# Nanobody changes at the surface of a cyclic nucleotide-binding protein

## The starting interface

The target is a cyclic nucleotide-binding domain-containing protein from an Acidimicrobiia bacterium, and the binder is a 115-residue nanobody.

Target: MRHKDAKLELLRAVPLFANLDDGELADVGRHADEVSVGEGKVLVTQDTSGNSFYVIIEGRADVMKDGQKLAELGDGDFLGEMALLEDLPRSATVVTTAPTRVLEMHRRDFSSVLDSAPHLARKMLATLAHRLRHADEQLVT

Starting design: QVQLQESGGGLVQAGGSLRLSCAVSGITVSSAIMYWYRQAPGKQRELVAIISRGGGTDYADSAKGRFTISRDNTKNTVYLQMDNLKPEDTAVYYCNAVRGKDSYWGQGTQVTVSS

Predicted structure:
Amino acid sequence: MRHKDAKLELLRAVPLFANLDDGELADVGRHADEVSVGEGKVLVTQDTSGNSFYVIIEGRADVMKDGQKLAELGDGDFLGEMALLEDLPRSATVVTTAPTRVLEMHRRDFSSVLDSAPHLARKMLATLAHRLRHADEQLVT
Amino acid sequence: QVQLQESGGGLVQAGGSLRLSCAVSGITVSSAIMYWYRQAPGKQRELVAIISRGGGTDYADSAKGRFTISRDNTKNTVYLQMDNLKPEDTAVYYCNAVRGKDSYWGQGTQVTVSS
Repeated sequence: MRHKDAKLELLRAVPLFANLDDGELADVGRHADEVSVGEGKVLVTQDTSGNSFYVIIEGRADVMKDGQKLAELGDGDFLGEMALLEDLPRSATVVTTAPTRVLEMHRRDFSSVLDSAPHLARKMLATLAHRLRHADEQLVT
Repeated sequence: QVQLQESGGGLVQAGGSLRLSCAVSGITVSSAIMYWYRQAPGKQRELVAIISRGGGTDYADSAKGRFTISRDNTKNTVYLQMDNLKPEDTAVYYCNAVRGKDSYWGQGTQVTVSS
């Protein structure tokens, strides 16, 4: 029961899902799996097509581009939300730097949700349009 | 002063093996995340293998099952064992050490795999 609330709170912070109510968020969340990985694992590889979105439940990771560390990720951080919608090359590599638990959502599973519930897609489009109007440079990939 | 020096490259027949070495001075290899990258002519540099400070490893899909990264802390050296080499593995291989915000590169070693 309580872990269900924690998963929803992590997903609620994701901009793509900002306009979803609790029931809709729970529907999307059923397609996010908890995965545990060790230190030194690559979640996302630069210049490859990615099919998964991740939220860090607990852990740490480095964001790397061309052999340079750009940022650190920790608890509650997410990466690759636009991978649910687009098949574009990843702009960076993300490598865990501690034992890490993530929520992982694959695009194919997410697409199945949208196919069966088109109203979610409309809500997400409205969210993205609102964000674009207020922040021209903040397209999250 | 931090220096990384790759060695062990060369010409090898397809199906063969090579072991690359990255000798590190100026830092302890276990204090950094160590990477192997490669770059073929006309292509972007791509990640091949990682060994973390705690010893966790991972590999690019193209290397899984054929390449093994390892570390010898007493020699302050990182290795890449490359087995079942293919012509598409032909590239310059680079060692990279990342500690905090600092990133260090070697000069690279050429691997050429003939058919």

Residues are numbered sequentially along each chain, without an antibody numbering scheme. All structures and outcomes here come from computational prediction, not measurement.

In the binder's CDR2, Ser52 and the Gly54 backbone hydrogen-bond to target Glu39, Asp58 lies against target Lys41 and Val42, and Ile50 meets target Val95. Ile33 in CDR1 rests on target Thr97, while CDR3 Ser103 and framework Trp105 engage target Gly67.

## CDR1 and CDR3 near target Met64 and Gly67

Where Y35D is made, predicted affinity falls sharply. Binder Tyr35, in CDR1, only grazes target Met64 and Val95, yet the aspartate candidate has no reliable binding position. A charge probably suits these nonpolar neighbors less well than a ring does.

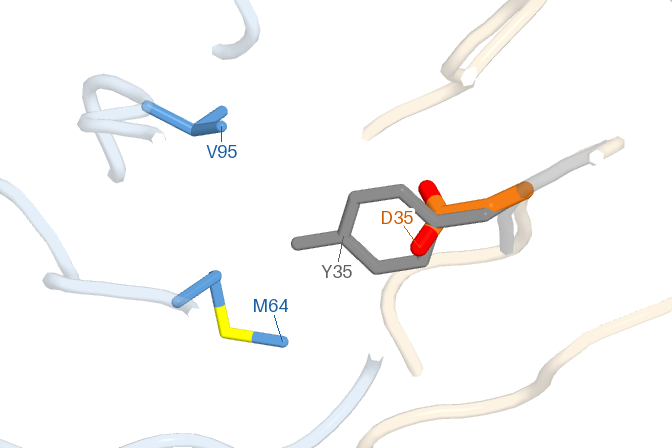
Y35D overlaid on the earlier pose near target Met64 and Val95, with the old side chain gray, the new one orange and target residues blue. These views use one predicted model apiece and draw its polar contacts as dashes; some don't hold up in repeat predictions, and the text doesn't count them.

When S103T is introduced, the modelled complex is tighter. Binder Ser103 hydrogen-bonds to the target's Gly67 backbone, whereas threonine bonds to and rests against target Gln68. Binder Val98 also gains contact with target Lys69. Threonine keeps a hydroxyl and adds a methyl group, which may improve the fit. This candidate becomes the best design so far.

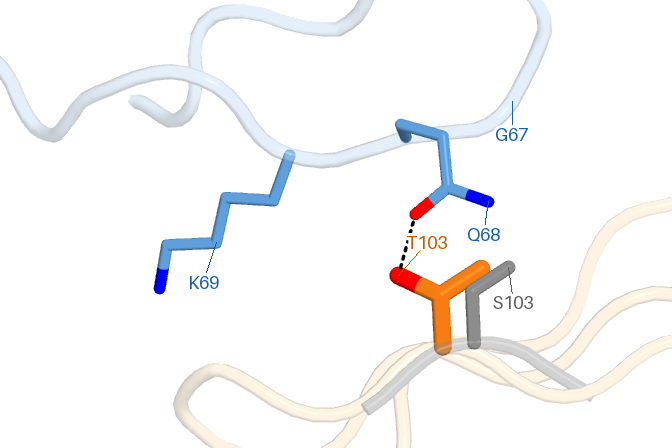
S103T beside target Gly67, Gln68 and Lys69.

## CDR2 and CDR3 around target Glu39, Val42 and Lys69

For the S52N and T103Q candidate, computed affinity declines. Binder Asn52 adds a hydrogen bond to the target's Glu39 backbone, and binder Arg53 gains a salt bridge to that glutamate. However, Gln103 trades target Gln68 for the Gly67 backbone, binder Tyr35 and Val98 leave target Met64, and Val98 also leaves Lys69. The lost packing seems to outweigh the polar gains, and both changes are dropped.

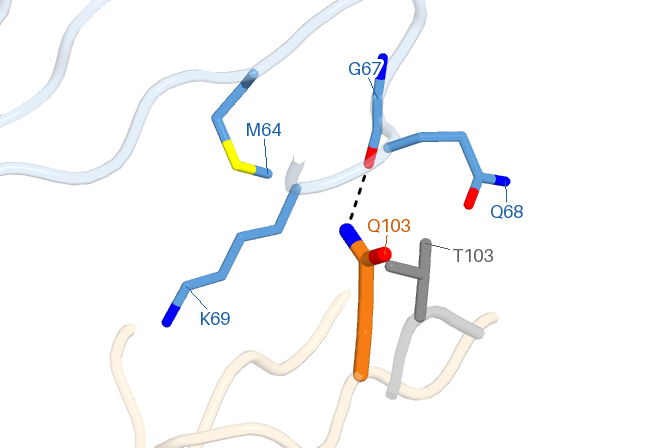
T103Q with target Met64, Gly67, Gln68 and Lys69.

With G56S and V98L applied, binding is predicted to be greatly reduced, and no dependable complex emerges. Binder Gly56 only brushes target Glu39 and Gly40, while Val98 sits against target Met64 and Lys69. Serine could restrict CDR2, or leucine could crowd the CDR3 contact.

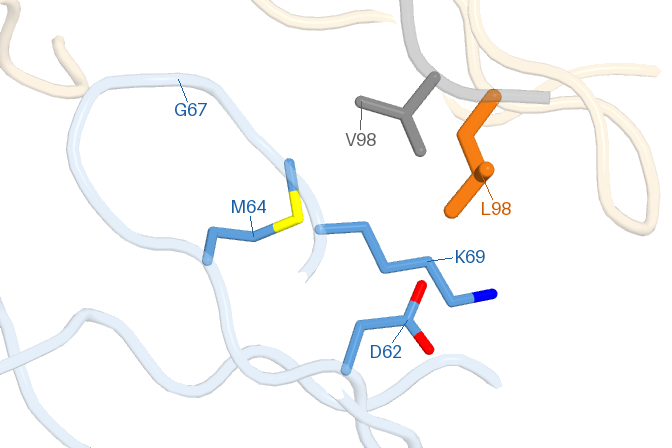
V98L near target Asp62, Met64, Gly67 and Lys69.

Binding is evaluated for D58G, which severely hurts predicted affinity. Binder Asp58 lies against target Lys41 and Val42 and hydrogen-bonds to the Val42 backbone. Glycine has no side chain to do this, which likely explains why the candidate cannot be placed with confidence.

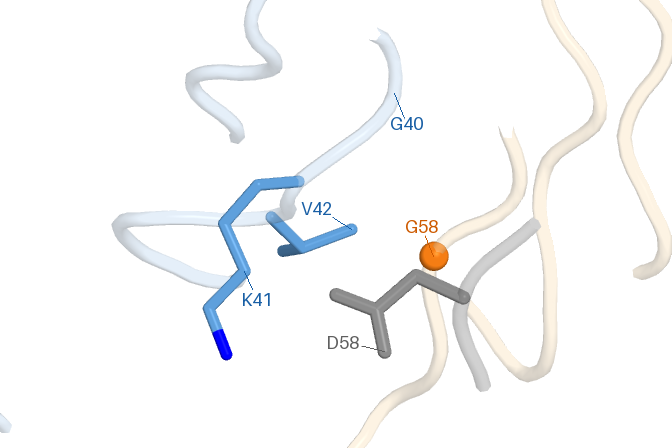
D58G next to target Gly40, Lys41 and Val42.

Where G54Y and T103Y are made together, modelled affinity drops steeply. They replace binder Gly54, whose backbone bonds to target Glu39, and Thr103, which bonds to target Gln68. The candidate's placement is uncertain, and this pairing cannot show which bulky ring is responsible.

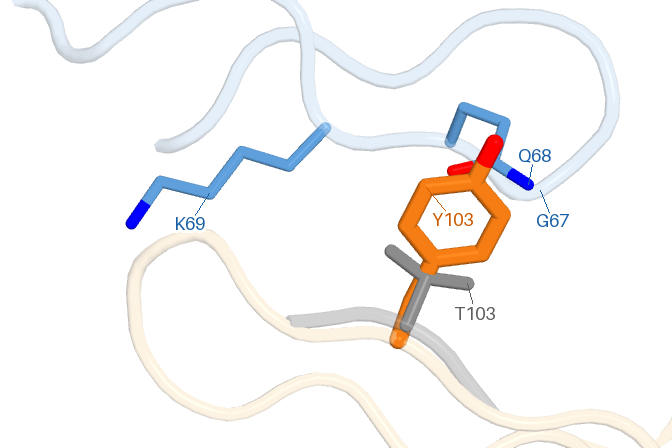
T103Y overlaid on the earlier pose near target Gly67, Gln68 and Lys69.

When I50V and S52A are introduced, the predicted complex is tighter. Binder Val50 keeps isoleucine's contact with target Val95 but gives up target Val42, which framework Leu47 now meets. Ala52 rests on target Glu39 as serine does. Smaller side chains may let this face settle more snugly, though neither change can be credited alone. Both carry forward, with Thr103, in the best design so far.

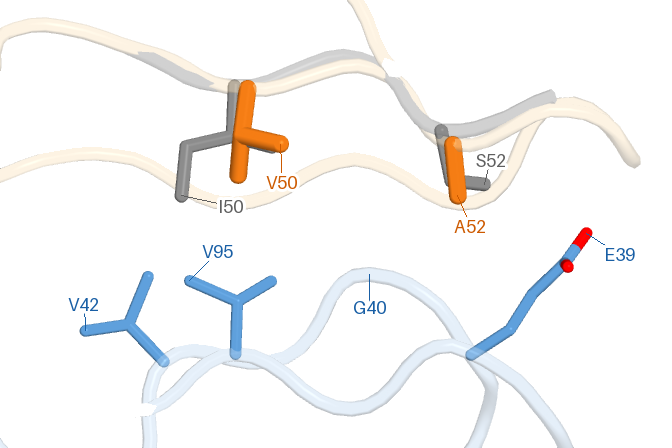
I50V and S52A with target Glu39, Gly40, Val42 and Val95.

## Side chains and backbones along target Met64, Lys69 and Lys41

For the Y35T candidate, predicted affinity declines sharply. Binder Tyr35 now lies against target Met64, and threonine yields no credible docked structure. Since an uncharged replacement fares poorly too, losing the ring probably matters beyond any effect of charge.

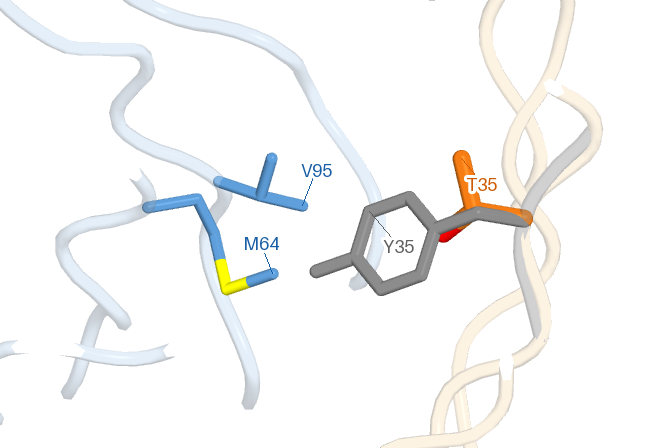
Y35T overlaid on the earlier pose near target Met64 and Val95.

With G54I and G100Y applied, computed binding is much reduced, leaving the pose unresolved. Both binder glycines form backbone hydrogen bonds, Gly54 to target Glu39 and Gly100 to target Lys69. Glycine allows backbone shapes that other residues resist, so either change could distort its loop.

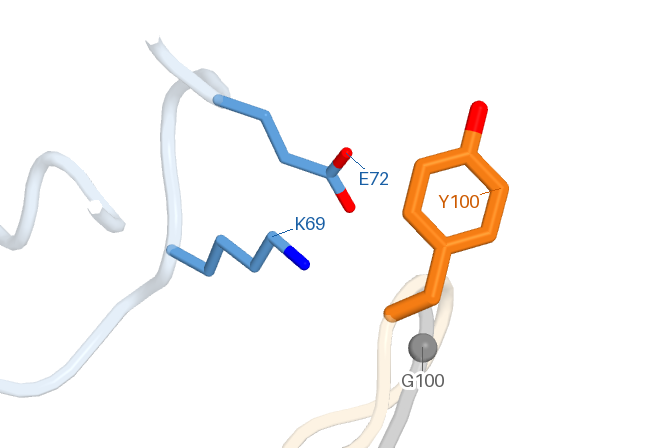
G100Y overlaid on the earlier pose near target Lys69 and Glu72.

Binding is evaluated for D58N, which greatly weakens the modelled interaction. Binder Asn58 still touches target Val42 but loses the bond to its backbone and the contact with Lys41. The two side chains are similar in size, so, in keeping with D58G, the carboxylate appears important as a hydrogen-bond acceptor near a positive lysine.

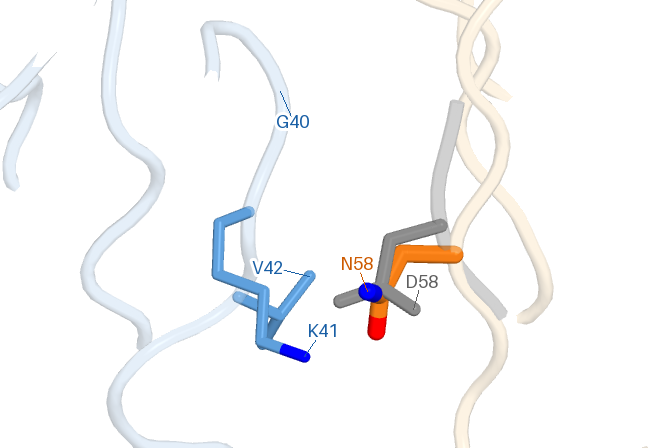
D58N beside target Gly40, Lys41 and Val42.

Where Y35L and T57E are made, predicted affinity falls steeply. Leucine makes no stable target contact in place of Tyr35, and CDR2 position 57 remains peripheral. The binder shifts: its Ile33 moves from target Thr97 to Met64, its Tyr37 engages target Asp66 and Gly67, and its Leu47 and Ala52 lose their partners. Hydrophobicity alone may not replace the ring, although Glu57 could also contribute.

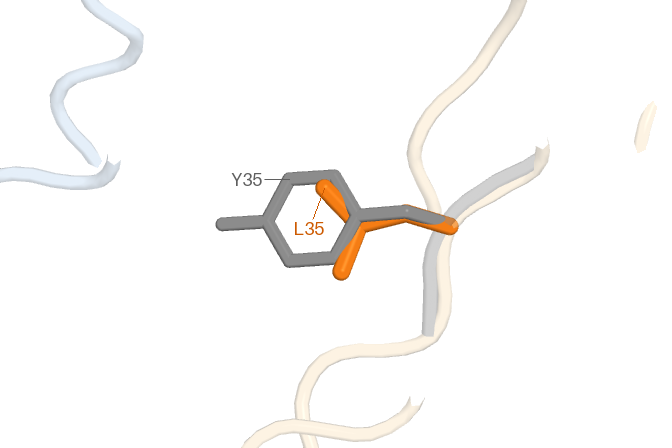
Y35L with the old binder overlaid on the new pose, where no target residue is close enough to draw.

## The CDR2 loop at target Glu39 and its partner positions

When G54Y is introduced alone, the modelled complex is about as tight as before. Binder Tyr54 keeps the backbone bond to target Glu39 and adds packing against it, without clear benefit, so glycine stays. This tolerance points toward T103Y in the earlier pairing, though the background differs. It does not settle the G54I candidate, because branched isoleucine may behave differently.

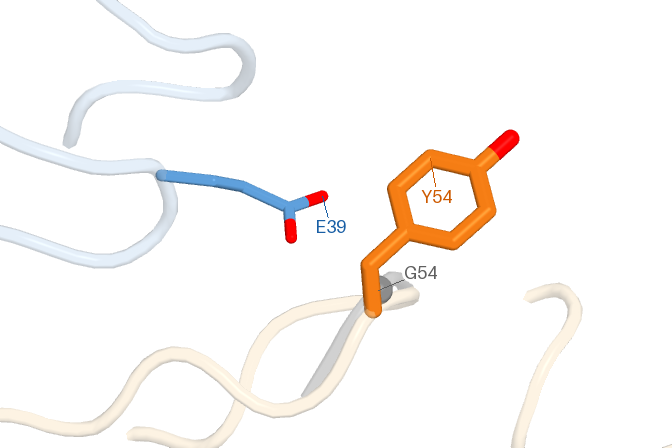
G54Y beside target Glu39.

For the G56M and T103S candidate, computed affinity declines heavily, and no trustworthy pose remains. In the best design so far, binder Gly56 skims target Glu39 and Gly40, and Thr103 only lightly meets target Gly67, Gln68 and Lys69. Such faint contacts do not explain the loss. Serine at 103 is compatible with the starting pose, which casts some suspicion on replacing Gly56.

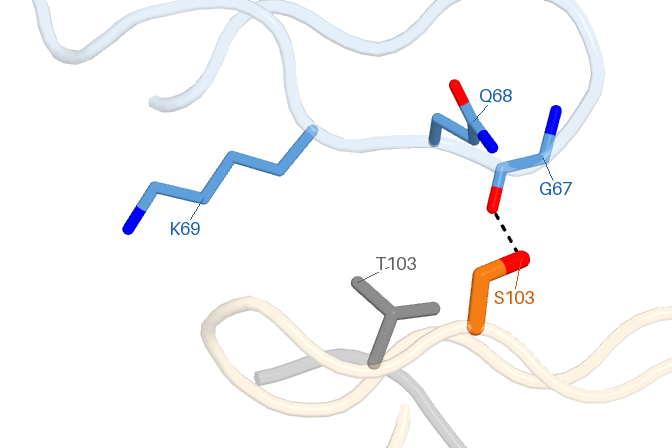
T103S near target Gly67, Gln68 and Lys69.

With A52F applied, binding is expected to be far weaker. Binder Ala52 sits directly against target Glu39, and the phenylalanine candidate finds no convincing placement. There is probably too little room for a ring.

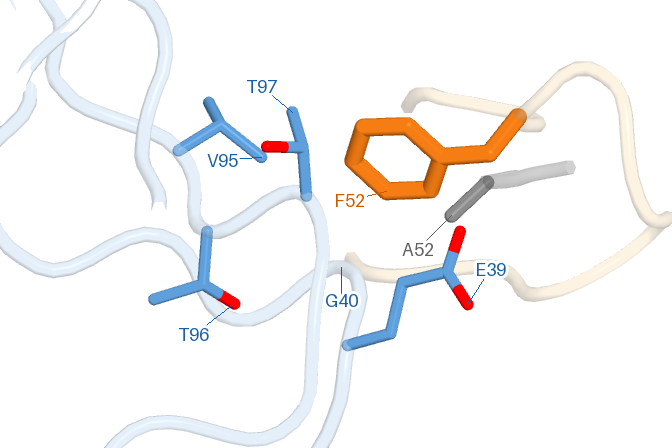
A52F among target Glu39, Gly40, Val95, Thr96 and Thr97.

Binding is evaluated for Y35K with A52Y, which badly hurts predicted affinity and leaves the complex ill defined. Lysine replaces the binder's ring against target Met64, while tyrosine adds bulk against target Glu39. Given the single changes at these positions, either could be enough.

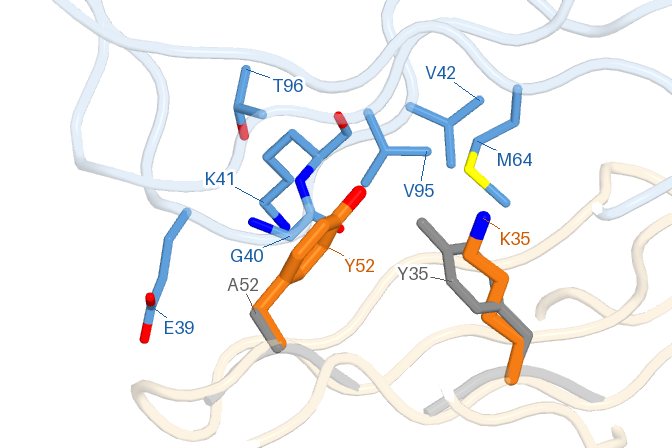
A52Y and Y35K overlaid on the earlier pose near target Glu39, Val42, Met64 and Val95.

## What the target favors

The best design overall carries I50V, S52A and S103T. It is predicted to bind far better than the start, with moderate confidence in its interface.

Final design: QVQLQESGGGLVQAGGSLRLSCAVSGITVSSAIMYWYRQAPGKQRELVAVIARGGGTDYADSAKGRFTISRDNTKNTVYLQMDNLKPEDTAVYYCNAVRGKDTYWGQGTQVTVSS

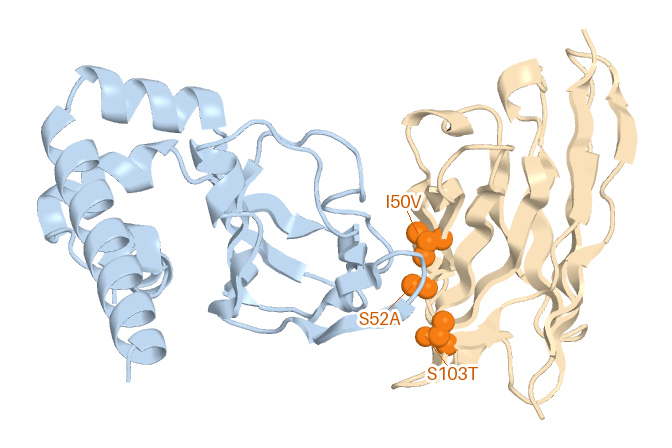
The final complex, with the target pale blue, the binder pale orange and side chains that differ from the start as orange spheres.

The predictions favor binder Tyr35 against target Met64, and Asp58 against target Lys41 and Val42. They favor compact residues at binder positions 50 and 52, facing target Val95 and Glu39, and threonine at 103, although its final contacts are light. Binder Val98 adds packing at target Met64 and Lys69, and framework Tyr37, Leu47 and Trp105 meet target Gly67 or Val42.

Backbone hydrogen bonds run from binder positions 54 and 55 to target Glu39, and from 100 to target Lys69. Position 54 tolerates tyrosine, while Gly56, Val98 and Gly100 are best kept, with the caveat that they are changed only in pairs. The clearest predicted penalties come from removing the ring at 35, removing the carboxylate at 58, or placing a ring at 52.